# A nanobody against a Microbulbifer thioredoxin domain-containing protein

An aspartate in a loop between helices was the landmark of this site on the Microbulbifer thioredoxin domain-containing protein, with the nanobody's CDR2 gathered around it. All structures and outcomes here were computed, and none was measured at the bench.

Target sequence: MKITLVKKILADGSPCAKCRDVQQKLEENDQLRFIDQTLIADMRDEQSPGLQLARKYNVERAPFFVVEEEGREPQIYTVYFKLVKDVLQKKAEESKLAS

Starting nanobody: QVQLQESGGGLVQPGGSLRLSCAASGDFSSIYRVGWYRQAPGHQRELVAVKYSGRTIEYTESVKGRFTISRDNARKMVYLQMNSLKPEDTAVYYCNAKGHRIEYYTIRPVEYWGQGTQVTVSS

The predicted pose of the binder on its target:
């Protein structure tokens, strides 16, 4: 399982507020260990990998998560608490002294 | 980048105490997990203790109640207080850290290791 977080930088160069809130929740709950990479979607740079990923999955909201499992379609999460319920709680139960 | 340097190992009698220190250089604020591993001759390296930047702290069963991991962000230090030491605790102890490295628009996990410090518990 691979989990990618995509965060947005706005056209004025500031980070998006919801992205900051979600980042803080991940840090406070010791969930950063489950994030395999974070890609930046910079509105000032069309080449930024986060924007490329947003276009690939046709996602307009930020932040979002891409959850990839071998042999399955990628799952897109735009709601942090749904990612926690569907994915992160299970990974935490399976993982002891890991990551 | 982060570099880790252990100190505080040595020879101690059973029942004694040692405090291991791990000095970090570089971007310590990017570290979300610190830990201690140990390796005895002829054995695989095993996890001893971990501390996440949140509230999670975990110990392997054989050291619970005897060892305490702590982190000092201002001093860029990680500690392992080892009390009630036993001969079975004899090993090389390694400081370990996991954090993030930012390259262009990508943030990826990264792991760092110290060189190890010898702890010997014998009468």

That aspartate, target D30, hydrogen-bonded to the backbone of binder G54, R55 and T56, while binder Y32 and Y52 leaned on target R33. In CDR3, binder Y105 and I107 paired backbone to backbone with target strand residues I40 and T38. This design was the first running best, and each candidate was made from, and compared with, the running best of the moment.

## Y32->L and R108->L

This candidate was predicted to bind far worse. In CDR1, leucine still touched target L32 but lost the tyrosine's contact with target R33. In CDR3, L108 traded a hydrogen bond to target Q37 for packing, and binder H100 left target L32. Thinner coverage of the helix may have been the cost.

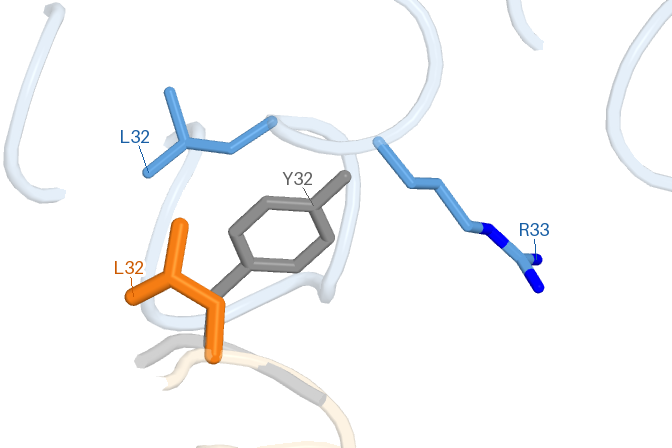
Binder Y32->L beside target L32 and R33, with the old side chain gray, the new one orange and target residues blue. Each close-up shows one of several predicted models, with close polar atoms joined by dashes; the text follows the consensus of the predictions, so the two can differ.

## R55->Y and P109->Y

One would expect much weaker binding from this pair. Binder R55 had bonded to target D30 through its backbone, and P109 had grazed target I35 and D36. The candidate could not be placed reliably, leaving its contacts unknown.

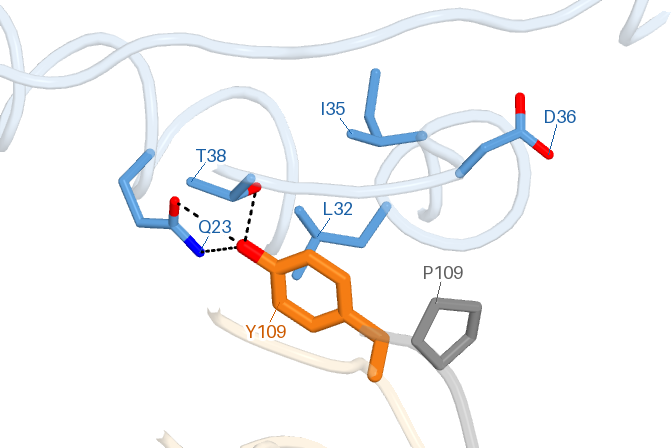
Binder P109->Y with target L32, I35 and D36.

## Y59->R and P109->I

The prediction here was a large setback. Binder Y59 had only brushed target L97, and again no dependable pose emerged. Both proline replacements hinted that P109 helped shape CDR3, though neither was tested alone.

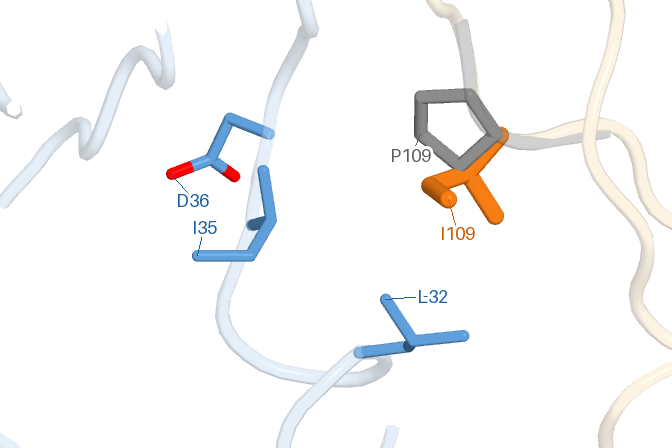
Binder P109->I, laid onto the earlier pose, near target L32, I35 and D36.

## S53->D and R108->E

This variant was modelled as binding far worse. Binder D53 only skimmed target D30, while E108 lost the arginine's hydrogen bond to target Q37 and lay near target D36. Placing acids near acids was a plausible penalty.

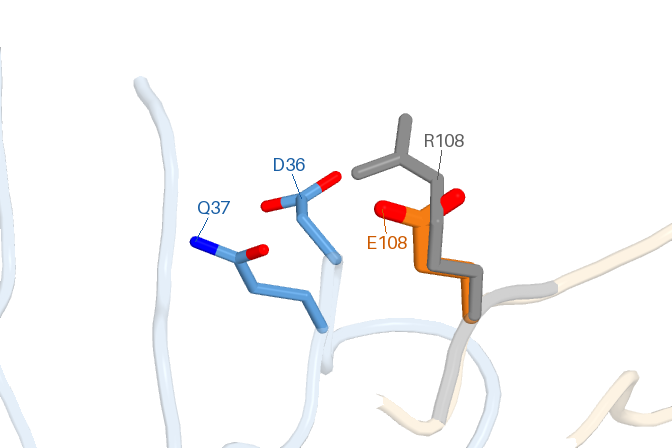
Binder R108->E beside target D36 and Q37.

## S53->I and R108->I

One would expect this candidate to bind about as tightly as the running best, which stayed unchanged. Binder I53 settled against target E27, but I108 made no hydrogen bond to target Q37, and binder R55 released target D30. Gains and losses may have cancelled.

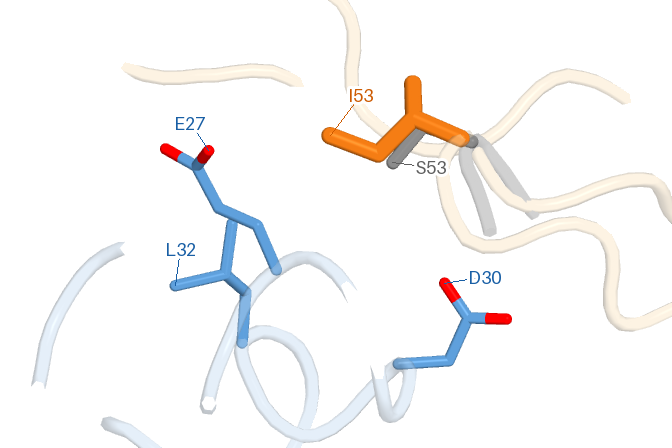
Binder S53->I among target E27, D30 and L32.

## Y52->R and R108->S

Together these were a large computed setback. Binder Y52 had packed against target D30 and R33 and hydrogen-bonded to the latter. Arginine formed a salt bridge with D30 but brought positive charge close to R33, and the CDR2 backbone bonds to D30 disappeared. Binder S108 had no lasting contact. The salt bridge apparently could not repay those losses.

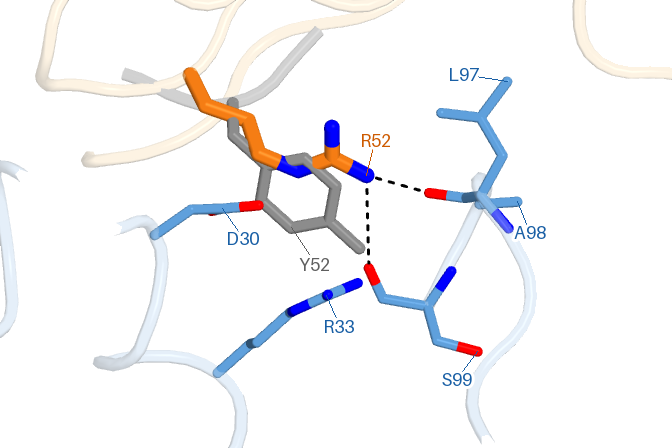
Binder Y52->R with target D30, R33 and L97.

## I107->E and V110->A

This candidate was predicted to bind better and became the running best. Binder E107 kept the backbone pairing and packing with target T38 and added a salt bridge to target K7. Binder H100 gained a hydrogen bond to the backbone of target I35. Position 110 had no steady contact before or after, so the salt bridge was a likely but unisolated contributor.

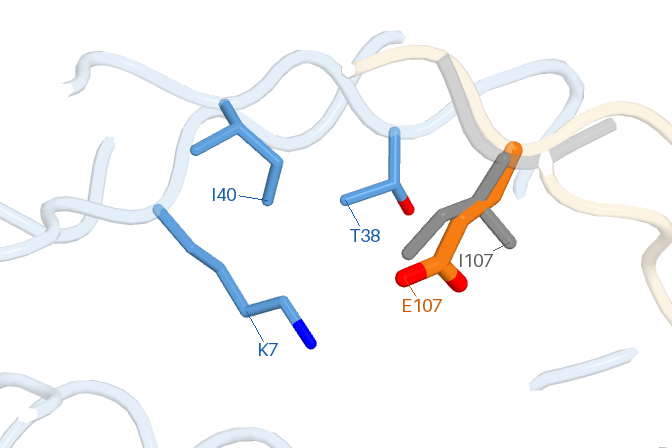
Binder I107->E with target K7, T38 and I40.

## R33->N and Y105->R

One would expect far weaker binding with these mutations. Binder R33, in CDR1, had made no lasting contact, whereas Y105 had nestled among target I40, D42, D45, S48 and P49, hydrogen-bonding to D42. Without a reliable pose, the blame could not be divided.

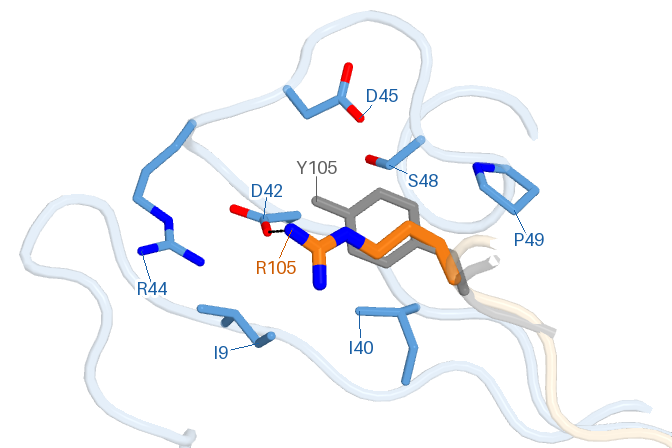
Binder Y105->R with target I40, D42, D45, S48 and P49.

## S53->N and Y105->E

The computed verdict was a large setback. Binder S53 had been resting on target E27, and the candidate found no trustworthy pose. Glutamate at 105 would remove the ring and bring negative charge toward target D42 and D45, probably a poor match.

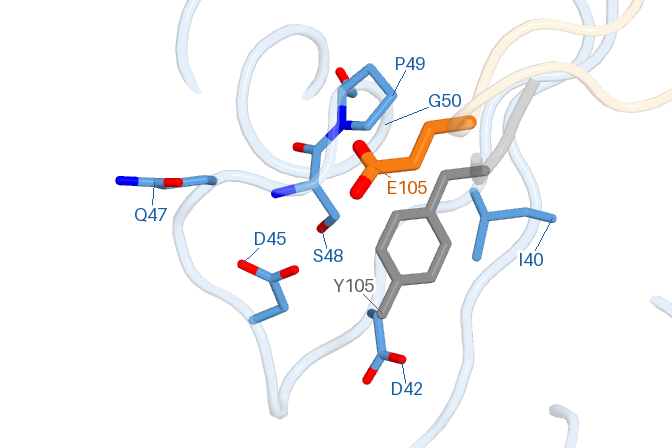
Binder Y105->E, laid onto the earlier pose, near target I40, D42, D45 and P49.

## Y52->N and Y104->R

This variant was predicted to bind far worse. Binder N52 still met target D30 but no longer reached target R33, and the CDR2 backbone bonds to D30 vanished again. Binder position 104 stayed peripheral. The Y52 ring may therefore have helped hold CDR2 in place.

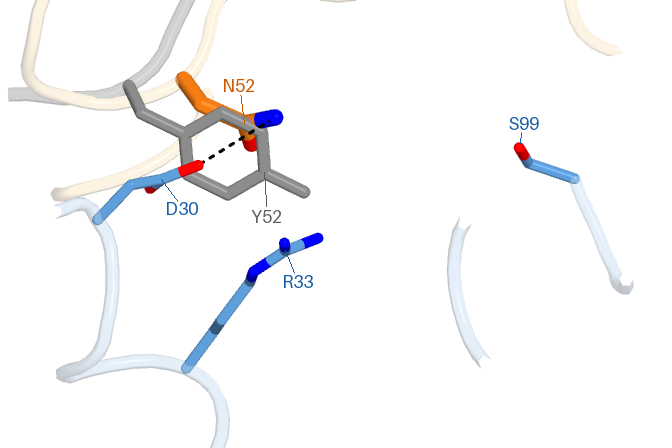
Binder Y52->N beside target D30 and R33.

## E107->I and R108->E

One would expect weaker binding from this candidate. Restoring isoleucine preserved the pairing with target T38 but removed the salt bridge to target K7, and binder H100 lost its bond to target I35. Binder E108 did hydrogen-bond to target Q37. The result supported a role for E107, although both positions had changed.

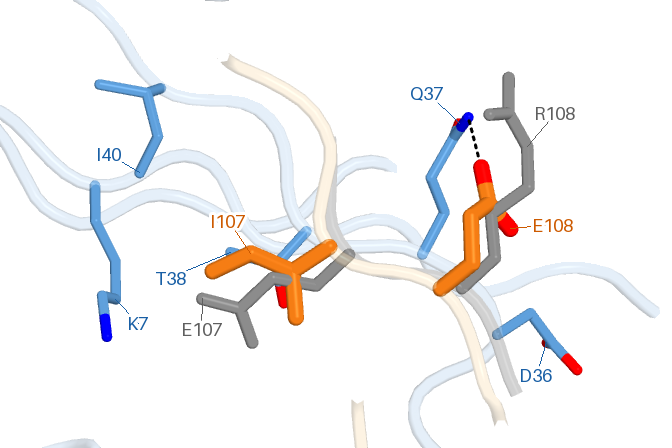
Binder E107->I and R108->E with target K7, Q37 and T38.

## Y105->R and T106->R

These arginines amounted to a predicted setback. Binder R105 kept the backbone pairing with target I40 and formed a salt bridge with target D45, but lost contact with target D42. Binder R106 lay against target L39, as threonine had. A flexible cation seemed an incomplete substitute for tyrosine's ring and hydroxyl.

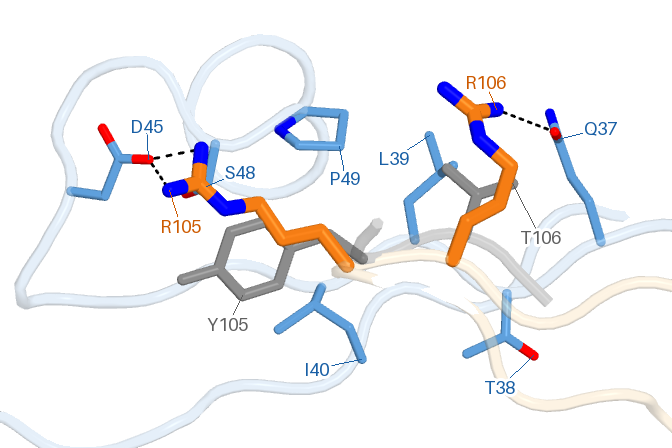
Binder Y105->R and T106->R with target L39, I40, D45 and P49.

## Y52->E and T106->I

This candidate was computed to bind far worse. Binder E52 formed a salt bridge with target R33 but sat close to the like charge of target D30, mirroring arginine's difficulty. Binder I106 retained the contact with target L39. Either charge at 52 apparently met a repelling neighbour.

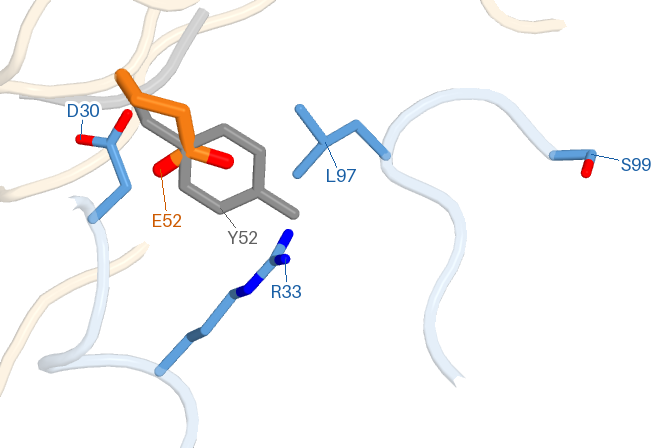
Binder Y52->E with target D30 and R33.

## Y105->R and E107->L

One would expect this pair to weaken binding greatly. The pose shifted, leaving binder R105 without a steady partner and L107 just grazing target K7 and P15. Backbone pairing with target T38 and I40 was gone, suggesting that the original side chains together kept CDR3 in register.

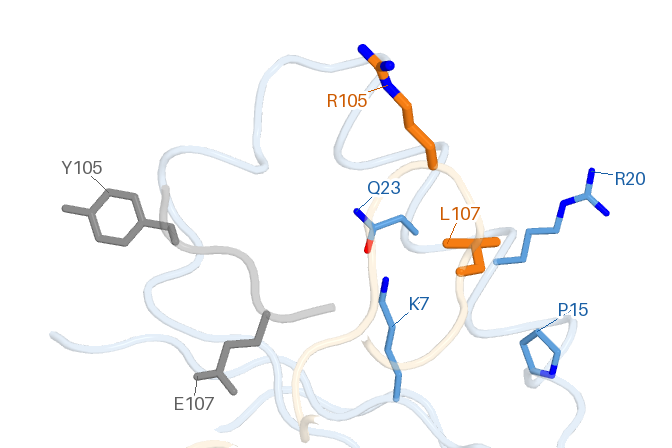
Binder Y105->R and E107->L, with the old binder laid onto the new pose, near target K7, P15, R20 and Q23.

## S53->T and G54->R

The modelled result was a large setback. Binder T53 hydrogen-bonded to target D30, and R54 kept its backbone bond there while spreading over target E27 and E28. However, binder R55 and T56 lost their backbone bonds to D30. The turn may have needed glycine's conformational freedom.

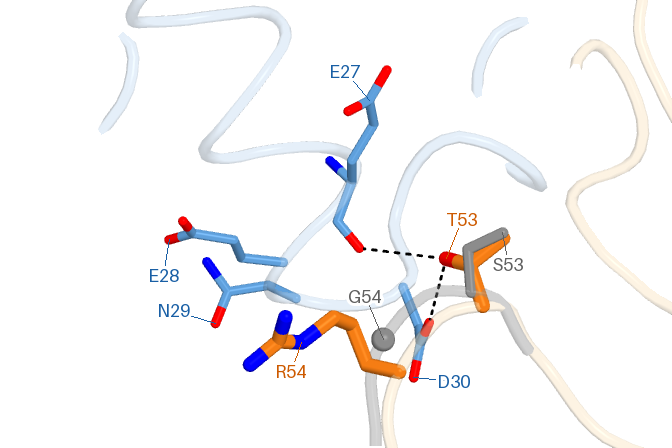
Binder G54->R and S53->T with target E27, E28 and D30.

## E58->Y and Y105->F

This variant was predicted to bind far worse. Binder E58 had hydrogen-bonded to target S99, and phenylalanine at 105 lacked a hydroxyl to offer target D42. Either loss could have mattered, but the pose was too uncertain to tell.

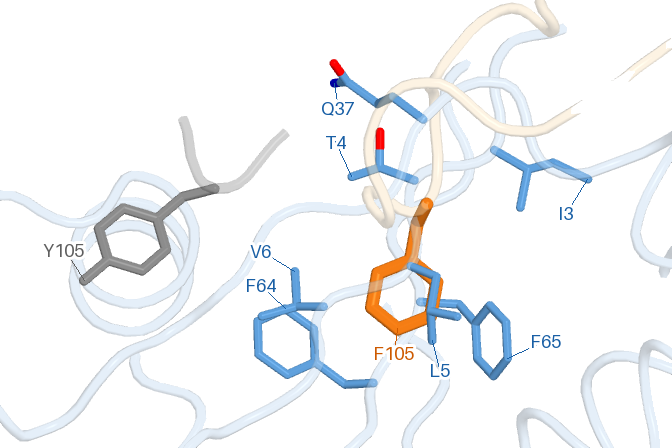
Binder Y105->F, laid onto the earlier pose, with target L5, Q37, F64 and F65.

## R55->P and T106->V

One would expect tighter binding from this candidate, which became the running best. Binder P55 gave up the backbone bond to target D30, V106 still rested on target L39, and Y52 lost its hydrogen bond to target R33. The contacts did not explain the gain. Proline may have stiffened the turn, or valine may have better suited its nonpolar neighbour.

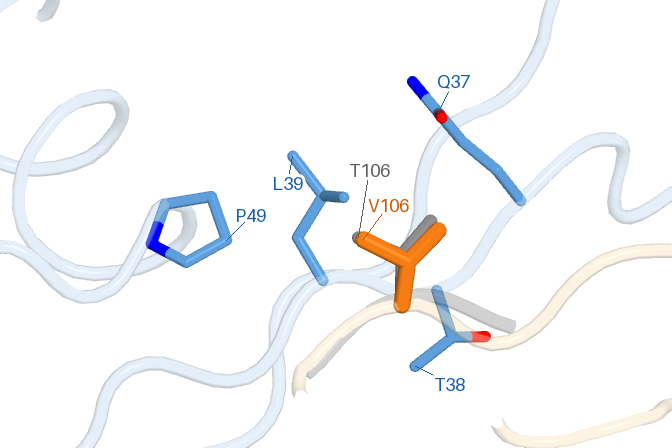
Binder T106->V with target Q37, T38, L39 and P49.

## V50->M and G54->N

This pair was a large predicted setback. Binder V50 had only brushed target L97, while the G54 backbone had bonded to target D30. No reliable pose emerged, though the result again fitted a preference for glycine at 54.

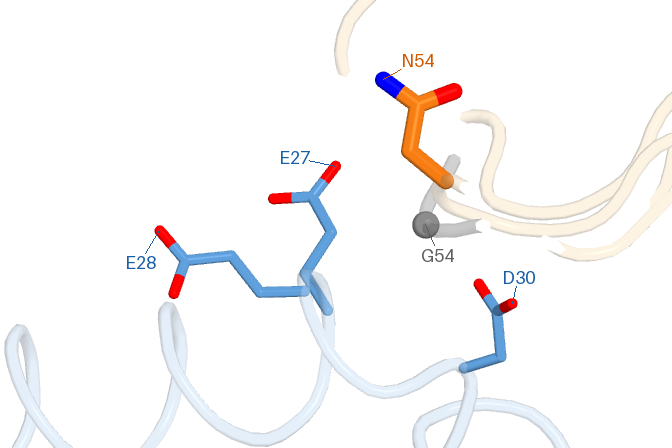
Binder G54->N, laid onto the earlier pose, near target E27, E28 and D30.

## I102->A and R108->L

This candidate was predicted to bind better and became the running best. Binder position 102 had no steady contact either way, and L108 replaced a hydrogen bond to target Q37 with packing. Neither mutation could be credited alone. Since R108->L was accommodated here, Y32->L became the likelier culprit in the first candidate, although the backgrounds differed.

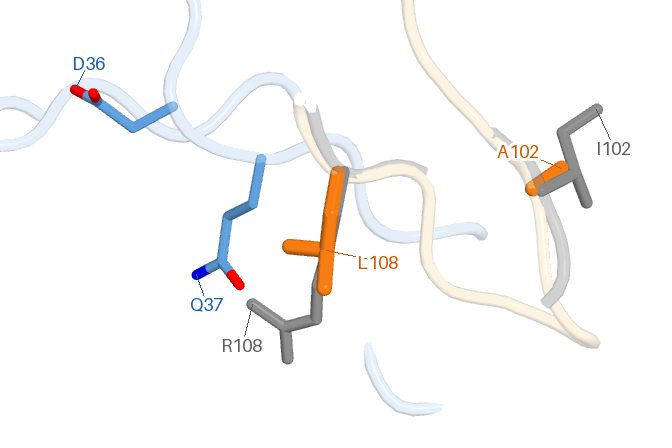
Binder R108->L and I102->A with target D36 and Q37.

## The resulting design

The best design carried R55->P, I102->A, T106->V, I107->E, R108->L and V110->A. It was predicted to bind far better than the start, with a confidently modelled interface.

Final sequence: QVQLQESGGGLVQPGGSLRLSCAASGDFSSIYRVGWYRQAPGHQRELVAVKYSGPTIEYTESVKGRFTISRDNARKMVYLQMNSLKPEDTAVYYCNAKGHRAEYYVELPAEYWGQGTQVTVSS

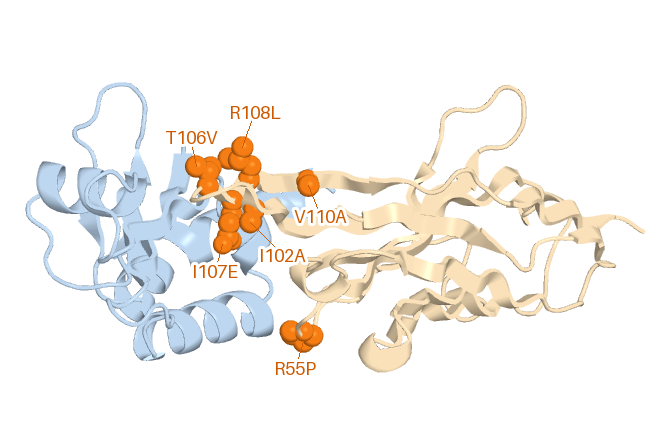
The final complex, with the target pale blue, the binder pale orange and side chains that differ from the start as orange spheres.

## What this target wanted

The predictions favored a CDR3 paired with the target strand at T38 and I40. They preferred tyrosine at binder 105, packed in the patch around target I40 and P49 and hydrogen-bonded to D42 and D45, and glutamate at binder 107, facing target K7. Nonpolar V106 and L108 suited target L39 and Q37, though each arrived with another mutation.

At the loop and helix, the predictions favored uncharged aromatic residues, binder Y32 over target L32 and R33 and binder Y52 across target D30 and R33. Binder H100 also touched target L32, while G54 and T56 presented their backbones to target D30.

They disfavored candidates with a charge at binder 52 or 105, a smaller side chain at 32 or 52, or a replacement for G54 or P109. A new salt bridge accompanied a predicted gain only where the mutated residue also kept its existing packing and backbone bonds and met no like charge.